# Reading a minibinder's interface with GroES

The starting design is a 92-residue minibinder that lays its second and third helices against the co-chaperonin GroES from Aerococcaceae.

Target sequence: MLKPLGKRVIIKLESNEKVSTGGLVLASAAKEKPTQGEVIALGQLVTEEDIVKTGDVVLFNEFSGTTITHEGTDYLVIDLEEVLAILG

Starting binder: QSVSEMYDEAKTEAEARAFAEREYRREGVSLRHVAPVVRTAMRYMRDAVRNLEKALRSGRHSAAEIRRILAGQMPVIERFIRRRVADDKAAQ

Predicted starting complex, target first:
């Protein structure tokens, strides 16, 4: 299990690639970095006062944190302060 | 347009307080927790609004998207409050 250190969280990234009618990526559907994903782990310094919990889907900036790949899935390790909002 | 024009803080705080009071009463937990729980929720909201303002001004998110995100914040606050009620109940 991935465990972030300090006041960080780990976010599971969702694919945002789109498939065109012909099964090919359209030129206008340029590949974009994800800006939302599900929180799967909380660092030891994340407390109940921080509101965020595992299972929350959160918004973050596309250039935030560090992306890692673990067992074929992409994750983002990010400081909690770089999480912009929880998506209700 | 600005996010502060899309977001009524006083109304949001009043709704959060009313919800917290109802939940704490329903579970038989002291209402002394309501003020600090609401304060935490409103601190979250102030930070979220500030972040969304930057997102709107950067041009990376449309005003419509920001409104949608703001509309979803009350459920987030309610979930947090329910969690705090459960935790405070277990601790008494």
């Amino acid at each position: 299990m991935l465990k972030p250190l300090g006041k960080r969280v780990i976010i599971k990234l969702e694919s945002n690639e789109k498939v065109s009618t012909g099964g090919l990526v359209l030129a206008s559907a340029a590949k974009e970095k994800p800006t939302q994903g599900e929180v799967i782990a909380l660092g030891q310094l994340v407390t109940e006062e921080d509101i965020v919990k595992t299972g929350d889907v959160v918004l973050f900036n596309e250039f935030s944190g560090t992306t890692i790949t673990h067992e074929g899935t992409d994750y983002l390790v990010i400081d909690l302060e770089e999480v912009l909002a929880i998506l209700g | 347009q600005s996010v502060s024009e899309m977001y009524d803080e006083a109304k949001t705080e009043a709704e959060a307080r009313a919800f917290a009071e109802r939940e704490y009463r329903r579970e038989g937990v002291s209402l002394r927790h309501v003020a600090p729980v609401v304060r935490t929720a409103m601190r979250y909201m102030r930070d979220a609004v500030r972040n969304l303002e930057k997102a709107l001004r950067s041009g990376r998110h449309s005003a419509a998207e920001i409104r949608r995100i703001l509309a979803g914040q009350m459920p987030v606050i309610e979930r947090f409050i329910r969690r705090r009620v459960a935790d405070d109940k277990a601790a008494q």

All structures and changes in binding described here come from computation, not experiment.

The binder's T40, Y44 and F80 gather around target I51, while Y44 and V76 cover target I86. Along the same target strand, binder N51 meets L84 and binder I69 meets L87. The binder's Y44 and Q73 hydrogen-bond to the backbone of target I86, and its R79 forms a salt bridge with target D56.

Each round makes two swaps in the running best, which at first is the starting design. Swapped positions always belong to the binder.

## Round 1

What follows from R to V at position 60 and G to R at position 72? R60, in a loop, forms a salt bridge with target E62, and G72, in helix 3, grazes target G88.

Result: The variant ranks about level, so the start remains the running best. V60 has no lasting contact, while R72 lies against target L87 and hydrogen-bonds to its backbone. The gain may offset the loss, or neither may matter much.

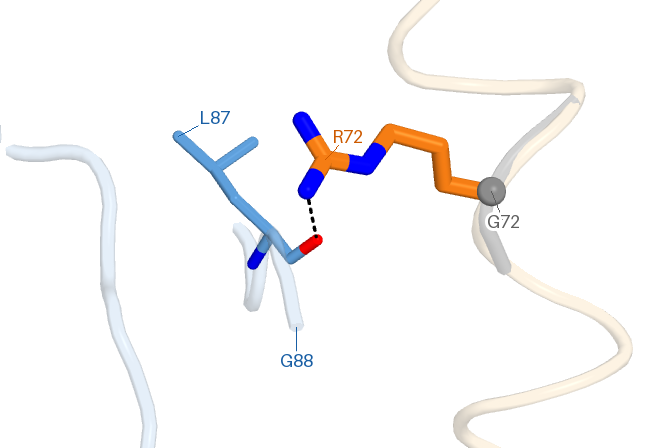
G to R at position 72, with the old side chain gray, the new one orange, and target L87 and G88 blue. Dashes in these pictures mark polar contacts in a single prediction; a bond that most other predictions lack is treated as absent in the text.

## Round 2

On helix 3, V76 rests on target I86 and R79 pairs with target D56. What happens with V to M at position 76 and R to A at position 79?

Result: The pair is predicted to impair binding severely and is dropped. No reliable bound arrangement emerges. Alanine cannot keep the salt bridge, and methionine may crowd the valine's space, so either could be responsible.

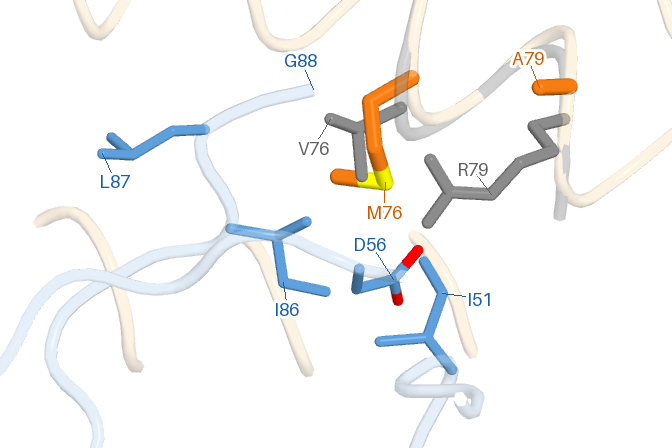
V to M at position 76 and R to A at position 79, near target D56 and I86.

## Round 3

How about A to L at position 41 with R to Q at position 79? A41, in helix 2, just brushes target I51, and R79 supplies the bridge to target D56.

Result: This variant ranks far lower and cannot be placed on the target with confidence. Glutamine is polar but uncharged, so it probably partners aspartate less well, though the larger leucine could also interfere.

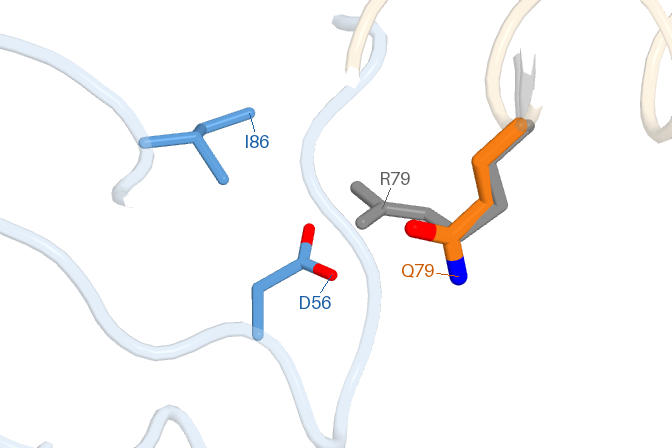
R to Q at position 79, laid onto the earlier design's pose beside target D56 and I86.

## Round 4

A48, in helix 2, lightly touches target L84, and F80, in helix 3, leans on target I51. What do A to P at position 48 and F to V at position 80 do?

Result: They give a much poorer predicted binder, with no dependable pose. Proline may disrupt the helix, and valine may be too short to cover target I51 as the ring does.

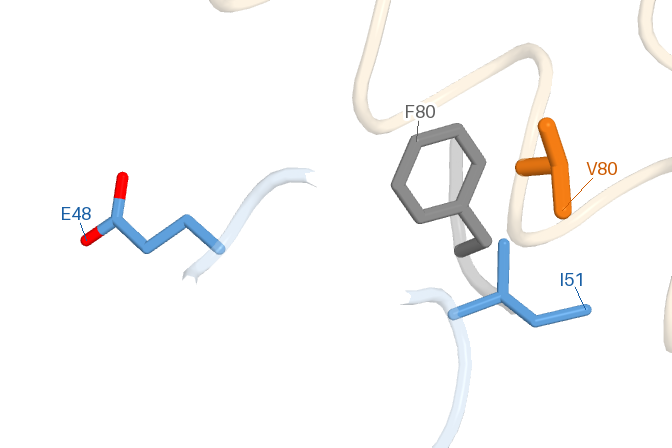
F to V at position 80, with target E48 and I51.

## Round 5

N51, in helix 2, sits against target L84. R83, in helix 3, hydrogen-bonds to the backbone of target I51 and touches the similarly charged target K53. Where do N to V at position 51 and R to K at position 83 leave the design?

Result: It ranks far below the running best, and its placement is uncertain. Valine lacks asparagine's hydrogen-bonding amide and lysine has fewer donors than arginine, so lost polar contacts are one possible cause.

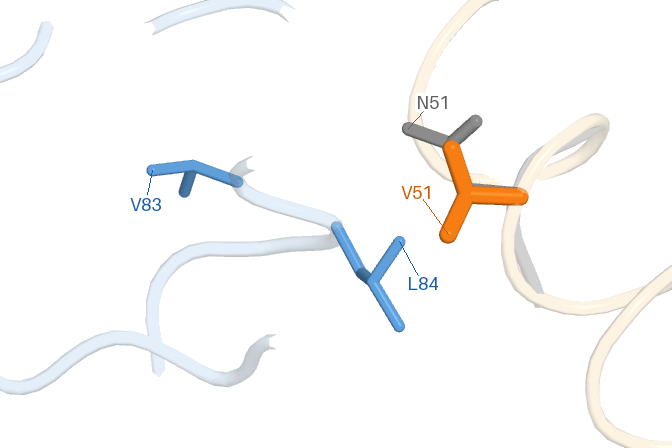
N to V at position 51, overlaid on the earlier design's pose near target V83 and L84.

## Round 6

What comes of R to M at position 43 and R to W at position 79? R43 reaches from helix 2 to hydrogen-bond with the backbone of target E49, while R79 pairs with target D56.

Result: Binding is predicted to be greatly impaired, and no trustworthy complex appears. Both swaps put a largely nonpolar group where arginine serves a polar partner, which plausibly explains the drop.

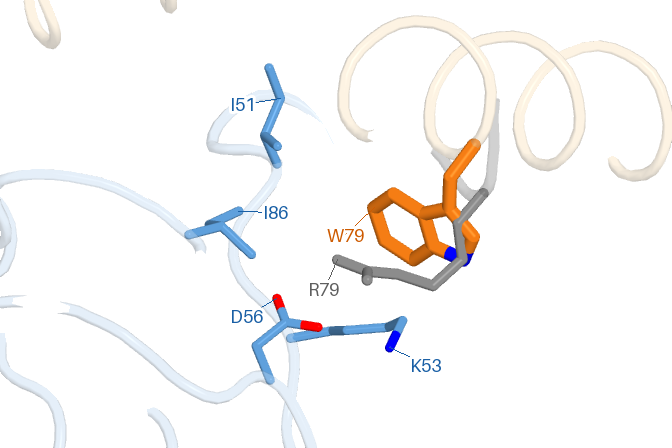
R to W at position 79, among target I51, K53, D56 and I86.

## Round 7

Loop residue H61 skims target T35 and L59, and R84, in helix 3, lies against target E48. Do H to Y at position 61 and R to Y at position 84 shift the ranking?

Result: Predicted binding is essentially unchanged, and neither swap is kept. Y61 contacts target L26 and L59 and hydrogen-bonds to target T35, while Y84 still meets target E48. Binder T40 loses touch with target I51. New contacts need not add up to a better design.

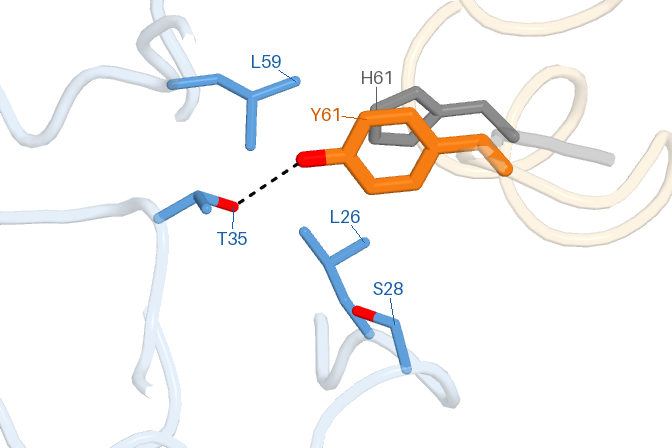
H to Y at position 61, with target L26, S28, T35 and L59.

## Round 8

Neither D47, in helix 2, nor D87, in helix 3, holds a steady contact with the target. What is the effect of D to R at position 47 and D to R at position 87?

Result: The pair is predicted to improve binding, and this variant becomes the running best. R47 hydrogen-bonds to the backbone of target L80, and R87 rests on target E48, forming a salt bridge. Long, positive side chains probably suit this glutamate-rich surface better than short, negative ones, though the two contributions cannot be separated.

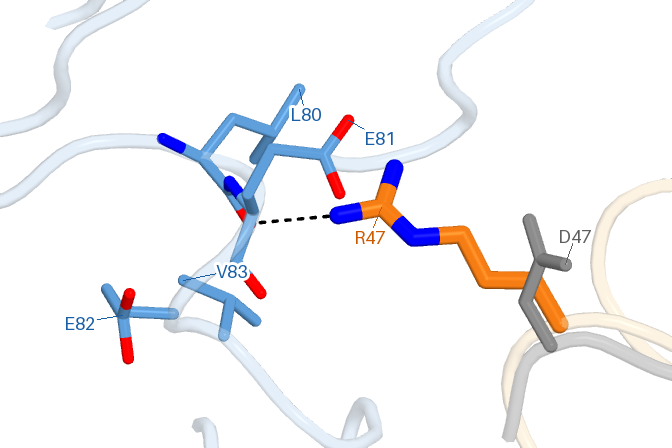
D to R at position 47, facing target L80, E81, E82 and V83.

## Round 9

In the new running best, N51 touches target L84 and hydrogen-bonds to its backbone, while A35, also in helix 2, has no regular partner. How do A to D at position 35 and N to D at position 51 fare?

Result: The variant ranks lower and is set aside. D35 stays out of contact, and D51 still touches target L84 but loses the hydrogen bond. Aspartate's side chain cannot donate that bond, and extra negative charge may also be unwelcome near an acidic surface.

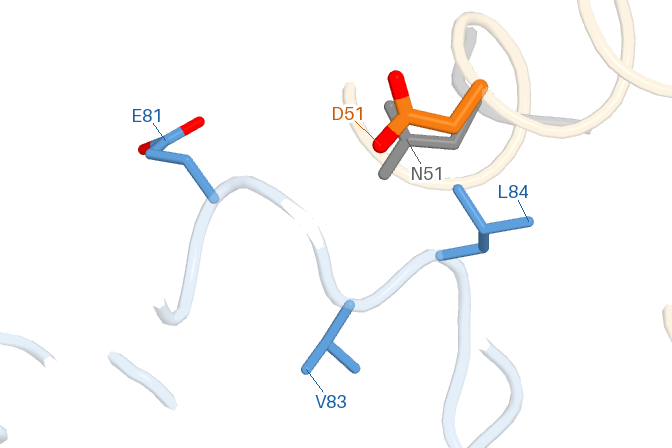
N to D at position 51, beside target E81, V83 and L84.

## Round 10

What about A to S at position 41 and R to H at position 47? A41 is at the fringe of target I51, and R47 bonds to the backbone of target L80.

Result: This is a poorer predicted binder. S41 still only grazes target I51, while H47 settles against target E81 without the backbone bond. The cost could lie in histidine's fit or in placing serine, a polar and weaker helix former, beside a hydrophobic contact.

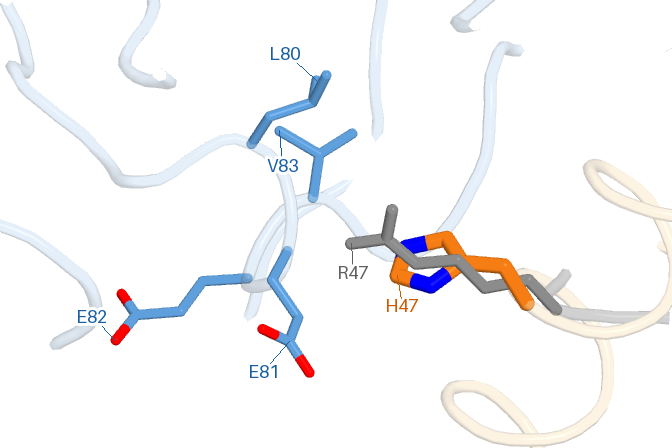
R to H at position 47, near target L80 and E81.

## Round 11

Y44, in helix 2, spans target I51 and I86 and hydrogen-bonds to the latter's backbone. A48 brushes target L84 and A85. How does the design respond to Y to M at position 44 and A to R at position 48?

Result: It ranks far lower, with no convincing bound pose. Methionine offers neither the ring nor the hydroxyl, and arginine may be too large for the alanine's place.

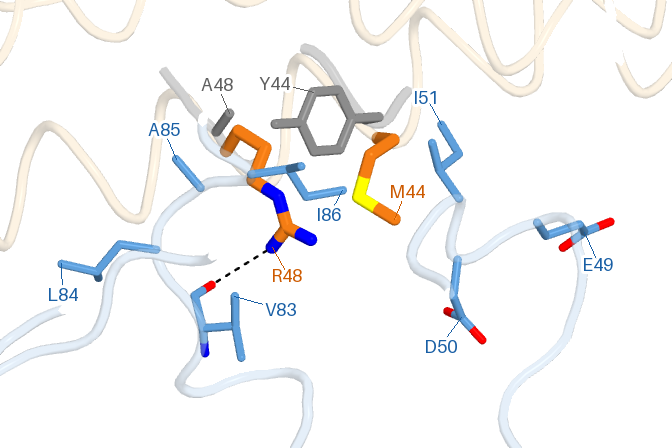
Y to M at position 44 and A to R at position 48, with target I51, L84, A85 and I86.

## Round 12

R47 bonds to the backbone of target L80, and R83 bonds to that of target I51 while touching target K53. What follows from R to G at position 47 and R to L at position 83?

Result: The ranking holds about steady, and the running best keeps both arginines. G47 loses contact, and L83 scarcely reaches target K53. Binder R79 picks up the backbone bond to target I51 and the contact with target K53, which may compensate. Neither replaced arginine appears indispensable.

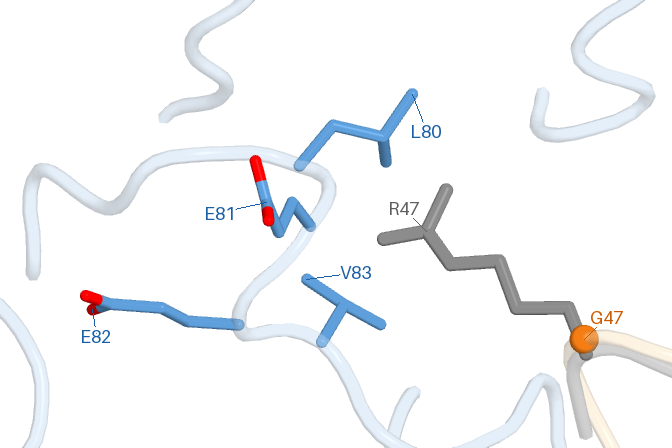
R to G at position 47, opposite target L80, E81, E82 and V83.

## Round 13

What do T to R at position 40 and F to Y at position 80 bring? T40, in helix 2, rests on target E49 and I51, and F80 shares the contact with target I51.

Result: The swaps are predicted to impair binding. R40 gains a salt bridge and a backbone hydrogen bond with target E49 but leaves target I51, which Y80 still touches. More polar surroundings for that isoleucine may cost more than the new bonds return.

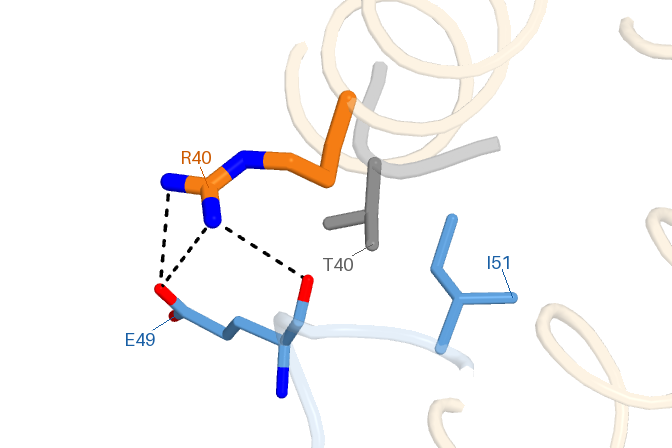
T to R at position 40, with target E49 and I51.

## Round 14

Neighbours R79 and F80 engage target D56 and I51, respectively. Where does a variant with R to L at position 79 and F to M at position 80 rank?

Result: It ranks far lower. M80 maintains contact with target I51, but L79 finds no stable partner, and binder N51 and R83 lose their bonds to the target backbone. Losing the salt bridge, the rigid ring or both may loosen the wider interface.

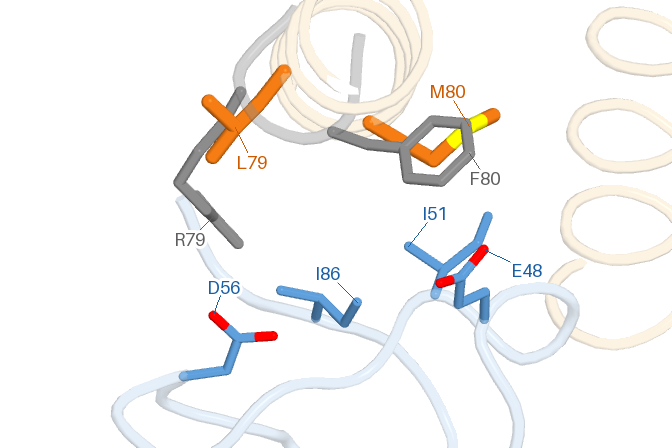
R to L at position 79 and F to M at position 80, among target E48, I51, D56 and I86.

## Round 15

How do T to Y at position 40 and R to L at position 47 compare with the running best? T40 contacts target E49 and I51, and R47 bonds to the backbone of target L80.

Result: They make a much poorer predicted binder whose position on the target is unresolved. Since round 12 tolerates the loss of R47, tyrosine's bulk is a reasonable suspect, although leucine may also suit the acidic patch badly.

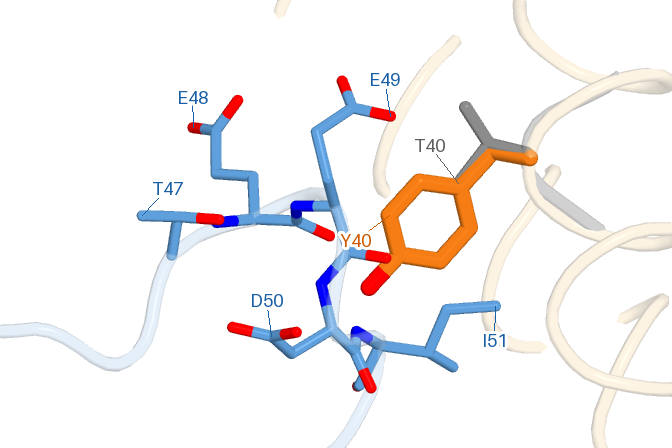
T to Y at position 40, placed on the earlier design's pose near target E49 and I51.

## Round 16

I69, in helix 3, nestles against target L87, and R79 bridges to target D56. What happens with I to E at position 69 and R to L at position 79?

Result: The pair is predicted to impair binding sharply, leaving no credible pose. Both sites look chemically mismatched, with a charge facing a target leucine and a hydrocarbon facing a target aspartate.

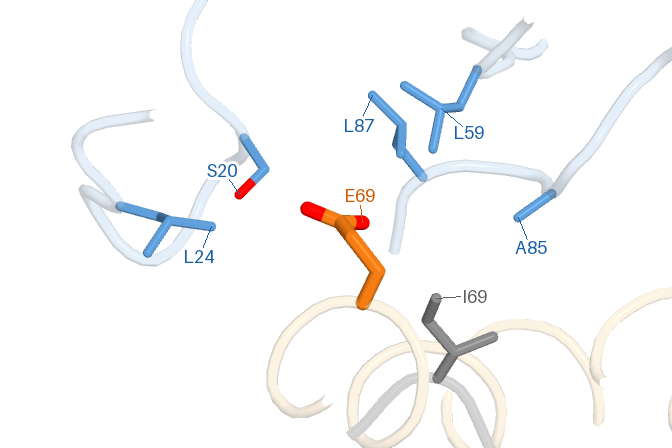
I to E at position 69, with target L24, L59, A85 and L87.

## Round 17

What is the effect of A to K at position 48 and V to F at position 76? A48 makes only glancing contact with target L84 and A85, and V76 sits on target I86.

Result: The variant ranks far lower. K48 hydrogen-bonds to the backbone of target V83, and F76 spreads across target I86, L87 and G88. However, binder Y44 loses its hold on target I86, and binder T40 parts from target I51. The larger side chains may be displacing these central contacts.

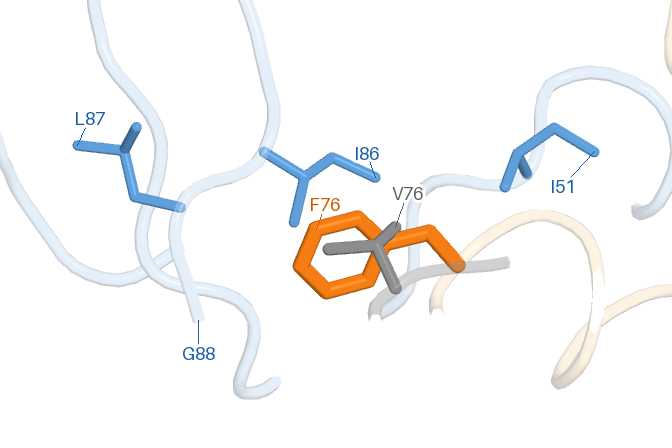
V to F at position 76, with target I51, I86, L87 and G88.

## Round 18

T40 lies on target E49 and I51, while H61 only skims target T35 and L59. What comes of T to I at position 40 and H to L at position 61?

Result: This is a better predicted binder, and it becomes the running best. I40 keeps both contacts, and L61 meets target P34. Binder R60 trades its salt bridge with target E62 for contact with that proline, and binder E65 pairs with target K33. Isoleucine, branched like threonine but nonpolar, may suit target I51 better, though the rearranged loop contacts could equally explain the gain.

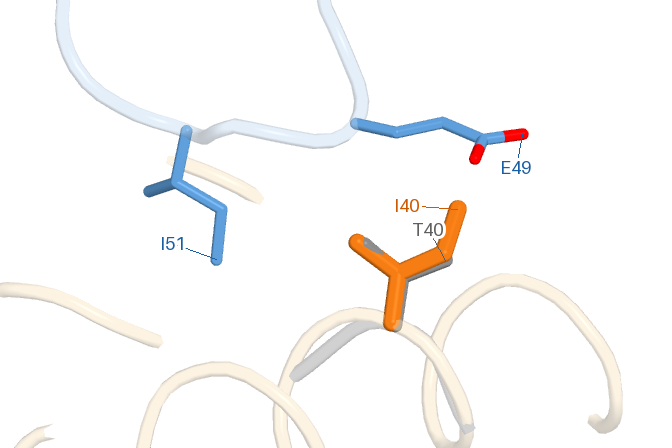
T to I at position 40, against target E49 and I51.

## What this target wants from a binder

The best design overall comes from round 18 and ranks far higher than the start. It carries T to I at position 40, H to L at position 61, and D to R at positions 47 and 87.

Final binder: QSVSEMYDEAKTEAEARAFAEREYRREGVSLRHVAPVVRIAMRYMRRAVRNLEKALRSGRLSAAEIRRILAGQMPVIERFIRRRVARDKAAQ

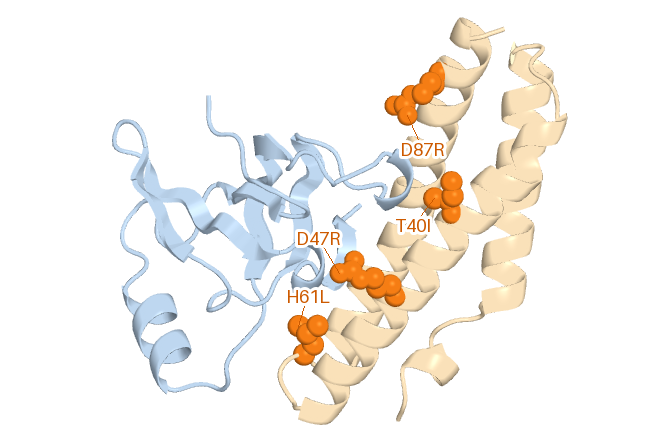
The whole final complex, with the target pale blue, the binder pale orange, and side chains that differ from the start as orange spheres.

The predictions favor a closely fitted hydrophobic centre: binder I40, Y44 and F80 around target I51, binder Y44 and V76 on target I86, and binder I69 on target L87. That means aromatic rings at positions 44 and 80 and branched nonpolar side chains at 40, 69 and 76. In the loop, leucine at 61 adds contact with target P34.

Around this centre, they favor binder arginines facing target acids: R43 with E49, R79 with D56, and R87 with E48. Every variant lacking R79 ranks far lower. The amides of binder N51 and Q73 bond to the target backbone, as do R47 and R83, though these two arginines seem more replaceable.

The predictions argue against replacing the small alanine at 48 with proline or a long side chain, enlarging 76, putting arginine or tyrosine at 40, or introducing acids at 51 and 69. Because the swaps come in pairs, each of these single-position preferences remains an inference.